A nanobody against the ribosomal processing protease Prp

The target was Prp from Eubacteriales, a cysteine protease of a family that trims a ribosomal protein to its mature form.

Target sequence: MITVTVFNKNNKIVGVQLEGHAEFGRRGRDIVCSAVSILYINLVNSLENFTDDEKELNGDKKINFQNVILKSMPSDKAELLFQSFLLGITTIEEKYGRKYILILNQEV

Starting nanobody: QVQLQESGGGLVQAGGSLRLSCAASGNIFSNFVNGWYRQAPGKEREFVAGIKRRATDYADSVKGRFTISRDNAKNTVYLQMNSLKPEDTAVYYCAADDLDTGEDYWGQGTQVTVSS

A model of the two together, with the target as the first chain:
Amino acid sequence: MITVTVFNKNNKIVGVQLEGHAEFGRRGRDIVCSAVSILYINLVNSLENFTDDEKELNGDKKINFQNVILKSMPSDKAELLFQSFLLGITTIEEKYGRKYILILNQEV
Amino acid sequence: QVQLQESGGGLVQAGGSLRLSCAASGNIFSNFVNGWYRQAPGKEREFVAGIKRRATDYADSVKGRFTISRDNAKNTVYLQMNSLKPEDTAVYYCAADDLDTGEDYWGQGTQVTVSS
């Protein structure tokens, strides 16, 4: 299972976190892991190339952990990019089910 | 090796409340997702609620009525169920998913029955 944690503040997305790129013995999870990874890479790259929002990036490959967190409330562009990312993640969840991917929400 | 044991099920009138507990016999913290699922007669098992640290999600049918929580000191996950409806009648299962290994662990289930 992969978890996608959405960090919310005042009804806006201020960051996302990926955990559990577990590739142990499960074929369906490899496809889901790859799809989630490219959506995340595209989100980070888009935030860097299309917005001026200040952000913090964290990652640890040993524990299958990555996040991007804005230092302030999102610009309109950043909010759109987060919503686009979440749309992609929700589409994967709908297709493969919550056994493989779970979206979690946290207020910050 | 993780073993999960649900408790707190039973019979309750519509509009009532129940609190389910899921005690674990192994460490279910660190990099685990804990969840509650339910299965009504003749239906597939469905997601009810999930938690990792302070991050949560709920099925639309239970939002605003059910609350998932953890007590790390007691190694226990809770489901507070308020404003219960007859359609909440099901066997409720506790689950723990290890995000490092991809292994999942399940309890035996506890019956919740909501009468009119």

The site on the target combined strand residues, including Thr3, Glu19 and the stretch from Leu102 to Gln106, with loop residues such as Met1, Gly20, His21 and Glu23. Numbering runs sequentially along each chain and follows no antibody scheme. All structures, and all gains, losses and neutral effects, were computed rather than measured. Each trial made paired substitutions in the template, the best design up to that point.

In the first trial, D57G and D97F were predicted to improve binding. Asp57, in the binder's CDR2, had formed a salt bridge with target Arg98 but also lay near the like-charged Glu93. Glycine gave up both interactions and only grazed target Ile103 and Leu104. In CDR3, Phe97 replaced a carboxylate against target Met1, plausibly a better partner for that nonpolar side chain. Binder Tyr37 also gained a hydrogen bond to the backbone of target Arg98. The credit could not be divided, and both substitutions entered the template.

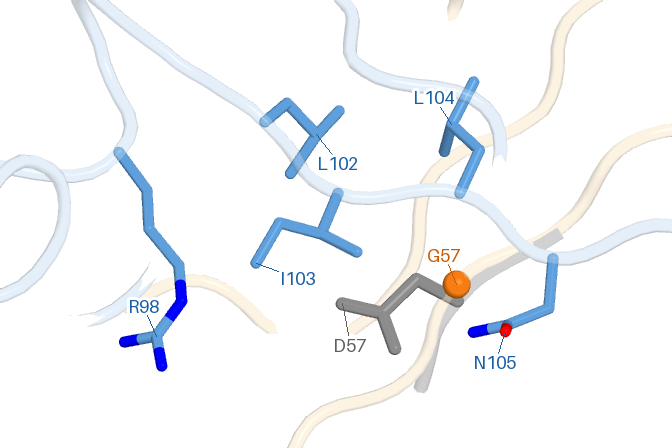
D57G beside target Arg98 and Leu102 to Asn105, with the old side chain in gray, the new in orange and target residues in blue. These views use one predicted model apiece and draw its polar contacts as dashes; the text goes by what most predictions agree on, which may be fewer bonds.

The reading for G50Y with G102Y was a large loss of predicted affinity. The binder's glycines had scarcely reached the target, whereas Tyr50 in CDR2 met target Leu102, and Tyr102 in CDR3 met target His21 and Glu23. Established contacts disappeared, including binder Val33 with target Thr3 and binder Phe47 with target Leu102, suggesting that the rings displaced their neighbours. The template was kept.

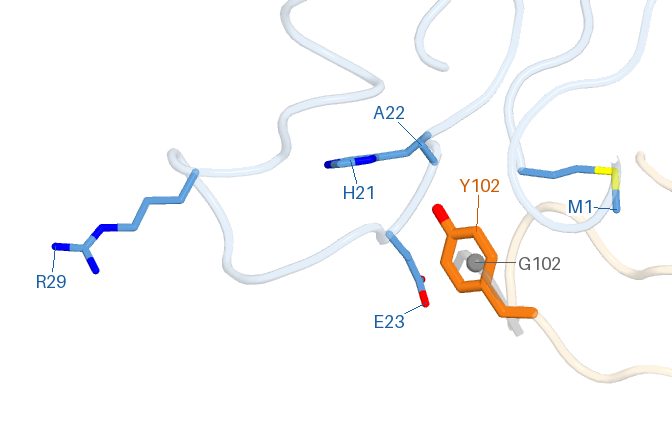
G102Y near target Met1, His21, Glu23 and Arg29.

Under T56W and G57M, predicted affinity moved downward. Binder Trp56 preserved the backbone-to-backbone hydrogen bond with target Asn105 and also rested against that residue, while Met57 lay along target Leu102 to Leu104. However, binder Lys52 and Leu99 both lost their close fit against target Glu19. Added bulk at the strand may have shifted the binder, and neither substitution was retained.

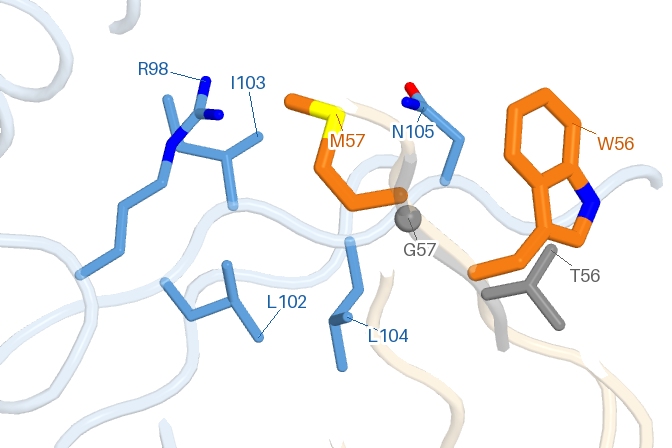
T56W and G57M along target Leu102 to Asn105.

F29D and R54E were predicted to strengthen binding. Binder position 29, in CDR1, had no lasting target contact as either residue. In CDR2, Arg54 had simply leaned on target Gln106, whereas Glu54 also formed a hydrogen bond, as a carboxylate can with an amide. This offered the more visible explanation, although an indirect effect of Asp29 remained possible. Binder Tyr37 lost its bond to target Arg98, and the pair became part of the template.

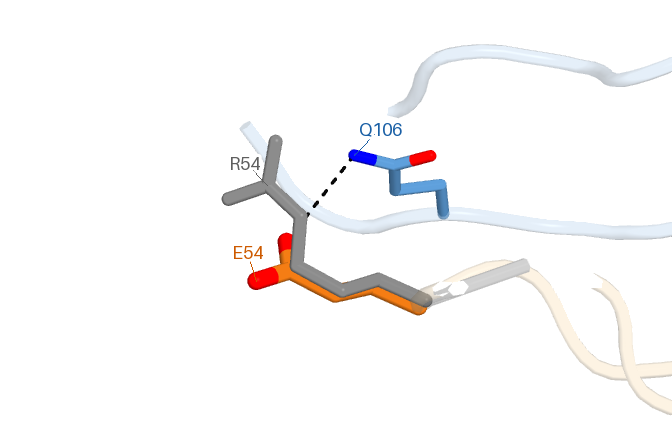
R54E beside target Gln106.

For F97Y with L99Y, the estimate was a steep fall in affinity. Binder Tyr97 stayed against target Met1 and added a hydrogen bond to Glu23. Binder Leu99 had nestled among target Met1, Thr3, Glu19 and Gly20, and tyrosine there made hydrogen bonds to Thr3 and the nearby backbone. The contacts alone did not explain the loss, though buried polar groups must repay the cost of shedding water. The template was unchanged.

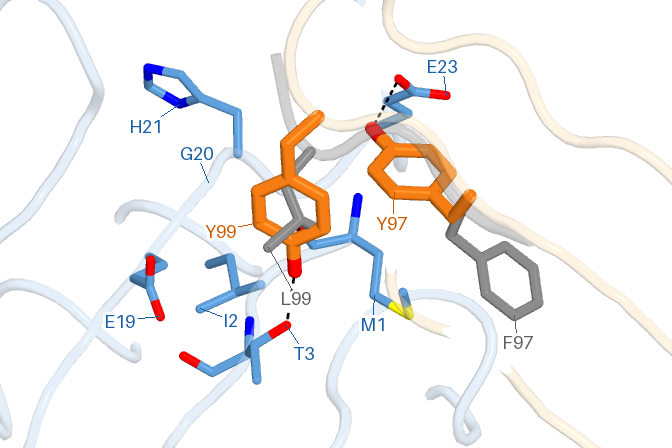
F97Y and L99Y among target Met1, Thr3, Glu19, Gly20 and Glu23.

With N34M and K52L, computed affinity moved upward. Binder position 34, in CDR1, made no persistent target contact before or after. In CDR2, Leu52 exchanged the lysine's salt bridge with target Glu19 for contact with target Thr3 and Leu104, whose methyl groups suit an aliphatic partner. Binder Leu99 drew away from Glu19, but binder Arg53 now paired with it, as in the starting design. This division of nonpolar and charged roles may have helped, though Met34 could also have contributed. Both were carried forward.

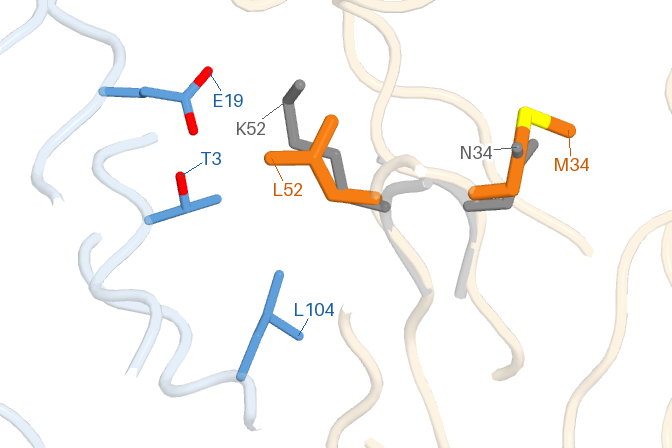
N34M and K52L, with target Thr3, Glu19 and Leu104.

G57W and L99Y were predicted to weaken binding severely. The variant could not be placed reliably on the target, so its contacts were unknown. In the template, binder Gly57 sat beside target Ile103 and Leu104, and binder Leu99 against target Thr3 and Gly20. Crowding by large rings at both places was a reasonable guess, and the template stood.

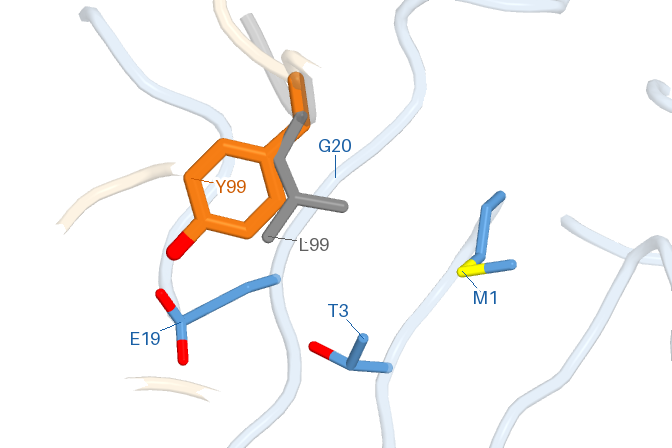
L99Y, laid onto the earlier design's pose, near target Met1, Thr3, Glu19 and Gly20.

The assessment of L52Y with G57D was a large drop in modelled affinity. Binder Tyr52 kept contact with target Leu104 but left Thr3 and hydrogen-bonded to Glu19. The restored Asp57 recovered both its salt bridge with target Arg98 and its proximity to target Glu93. These polar gains apparently did not make up for losing the compact leucine and glycine, which stayed in the template.

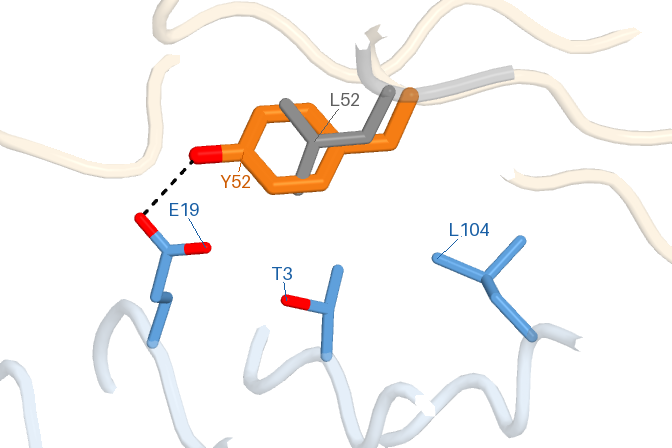
L52Y beside target Thr3, Glu19 and Leu104.

Under R53L and D100A, predicted affinity fell sharply. Leucine at binder position 53 could not maintain the salt bridge with target Glu19 and found no other regular partner. In CDR3, Ala100 lost the aspartate's faint contact with target Ile63, and binder Val33 also parted from target Met1. The missing charge pair was the likeliest cause, although an effect on the shape of CDR3 was not excluded. The pair was set aside.

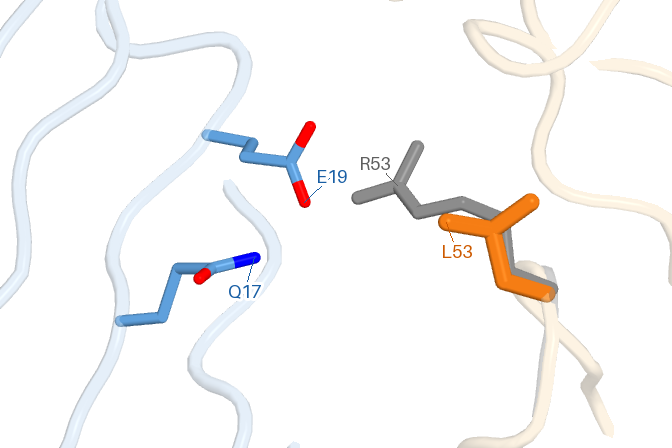
R53L near target Gln17 and Glu19.

T56S and G57S were predicted to have essentially no effect on binding. Binder Ser56 kept the main-chain hydrogen bond to target Asn105, which needs no particular side chain. Ser57 touched target Leu102 and Leu104 and bonded to the backbone of Ile103, while binder Leu52 lost contact with Leu104. Small residues seemed to be tolerated here, with gains and losses perhaps cancelling. The template remained as it was.

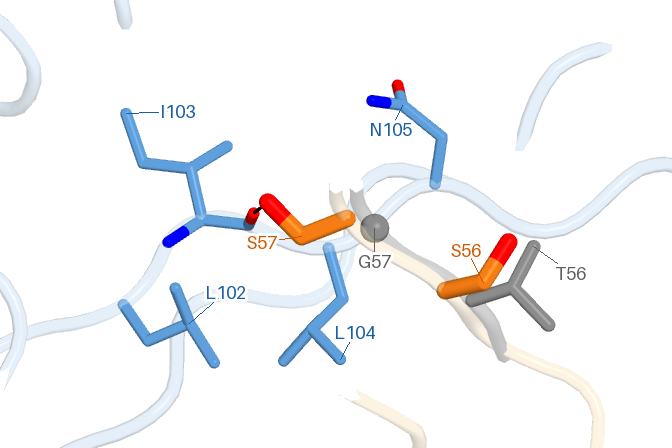
T56S and G57S along target Leu102 to Asn105.

The reading for E54G with G57D was a loss of predicted affinity. Glycine at binder position 54 removed the hydrogen bond to target Gln106 and left only glancing contact there. Asp57 again lay between attraction to target Arg98 and repulsion from target Glu93, a mixed environment that may make an acid a poor bargain. Either substitution could have been responsible, and neither was kept.

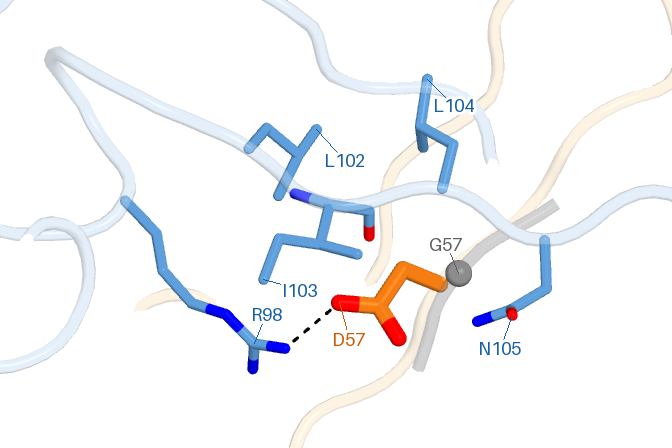
G57D beside target Arg98 and Leu102 to Asn105.

With R53E and E54D, modelled affinity moved downward. Reversing the charge at binder position 53 abolished the salt bridge with target Glu19. Binder Asp54 still touched target Gln106 but made no hydrogen bond, presumably because it is a methylene shorter than glutamate. The result suggested that reach could matter as well as charge, and the template was retained.

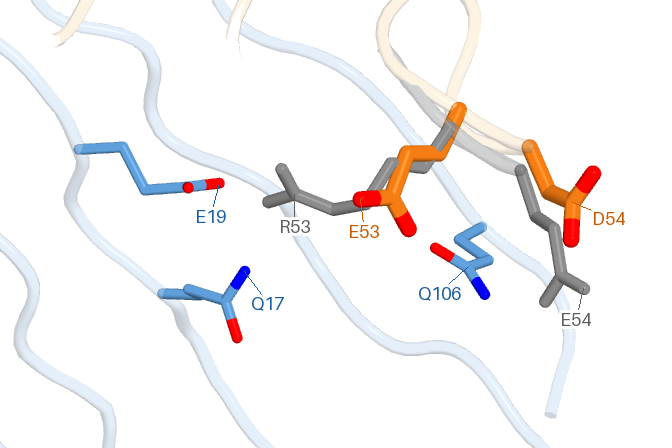
R53E and E54D with target Gln17, Glu19 and Gln106.

L52F and G102L were predicted to weaken binding. Binder Phe52 kept contact with target Thr3 and Leu104 and extended to Glu19, while binder Leu99 lost its hold on Thr3. The leucine at binder position 102 lay against target His21 and Glu23, polar residues that offer little to a hydrocarbon. As with tyrosine, a ring at position 52 may have been too broad. Neither substitution was adopted.

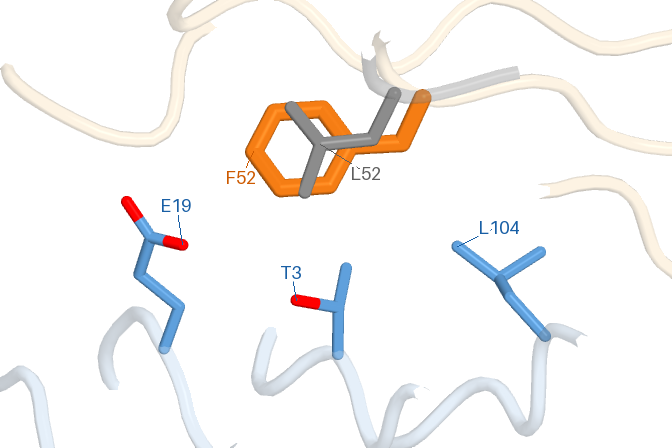
L52F beside target Thr3, Glu19 and Leu104.

For L99W with D100V, the estimate was a large loss of affinity. Binder Trp99 left target Thr3, hydrogen-bonded to Glu19 and spread across Gly20 and Ile63. Binder Val100 lost the aspartate's light touch on Ile63. The indole seemed unable to sit where leucine had, although removing Asp100, as in the earlier alanine variant, may also have been costly. The template was unchanged.

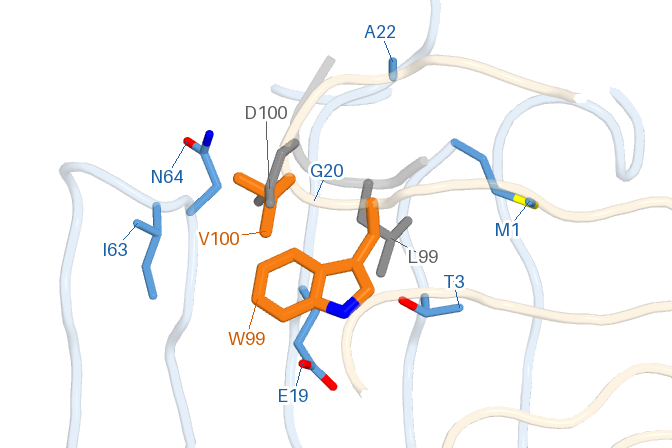
L99W and D100V near target Thr3, Glu19, Gly20 and Ile63.

Under F97L and G102N, predicted affinity hardly moved. Binder Leu97 still lay against target Met1, suggesting that this contact did not need an aromatic ring. Binder Asn102 formed hydrogen bonds to target Glu23 and the backbone of Met1 and His21, while binder Val33 lost contact with Met1. A small amide appeared to suit this polar patch better than tyrosine or leucine, but the pair brought no net advantage and was not carried forward.

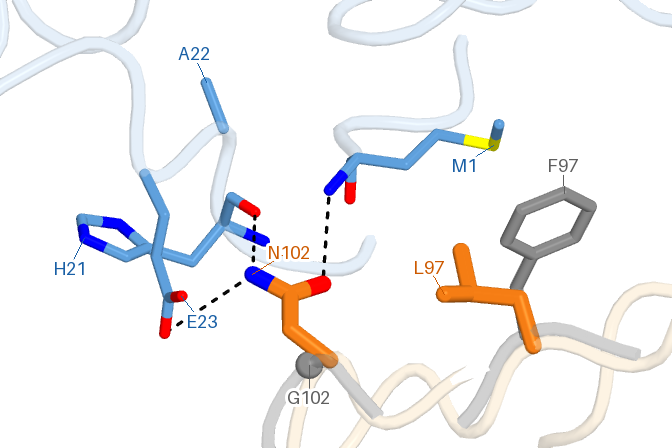
F97L and G102N with target Met1, His21, Ala22 and Glu23.

G50T and L99Q were predicted to reduce binding. Binder Thr50 reached target Leu102 and Leu104, where glycine had made only slight contact. Binder Gln99 hydrogen-bonded to target Thr3 and touched Glu19, but gave up leucine's fit against Thr3 and Gly20. A polar bond again seemed a poor exchange for that fit, though crowding at position 50 was also possible. The template was kept.

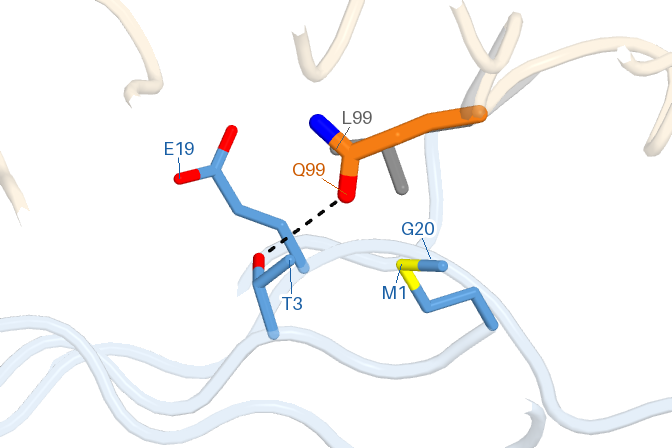
L99Q among target Met1, Thr3, Glu19 and Gly20.

The best design was therefore the template from the sixth trial, carrying F29D, N34M, K52L, R54E, D57G and D97F. Its predicted binding was far better than that of the starting nanobody, and its interface was modelled with confidence.

Final sequence: QVQLQESGGGLVQAGGSLRLSCAASGNIDSNFVMGWYRQAPGKEREFVAGILREATGYADSVKGRFTISRDNAKNTVYLQMNSLKPEDTAVYYCAAFDLDTGEDYWGQGTQVTVSS

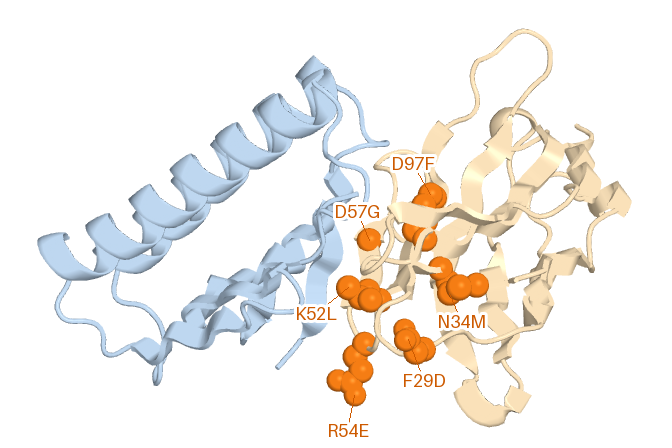
The final complex, with the target in pale blue, the binder in pale orange and side chains that differ from the start as orange spheres.

Since substitutions were always paired, preferences at single positions remained inferences. The predictions favored compact nonpolar contacts: binder Leu52 against target Thr3 and Leu104, Leu99 against target Thr3 and Gly20, and Phe97, or perhaps leucine, against target Met1. Binder Val33, Phe47 and Ala55 supported these at target Met1, Leu102 and Leu104, respectively. The favored polar anchors were binder Arg53 for target Glu19, a glutamate at binder position 54 long enough to bond with target Gln106, and the backbone of binder residue 56 paired with target Asn105.

The predictions also favored keeping Asp100 in the binder, with glycine at position 50, glycine or serine at 57, and glycine or asparagine at 102. They argued against bulk at those small positions, an acid at 57, rings at 52 or 99, a polar residue at 99 and loss of the positive charge at 53. Extra hydrogen bonds generally brought no predicted benefit when they came at the expense of an existing nonpolar fit.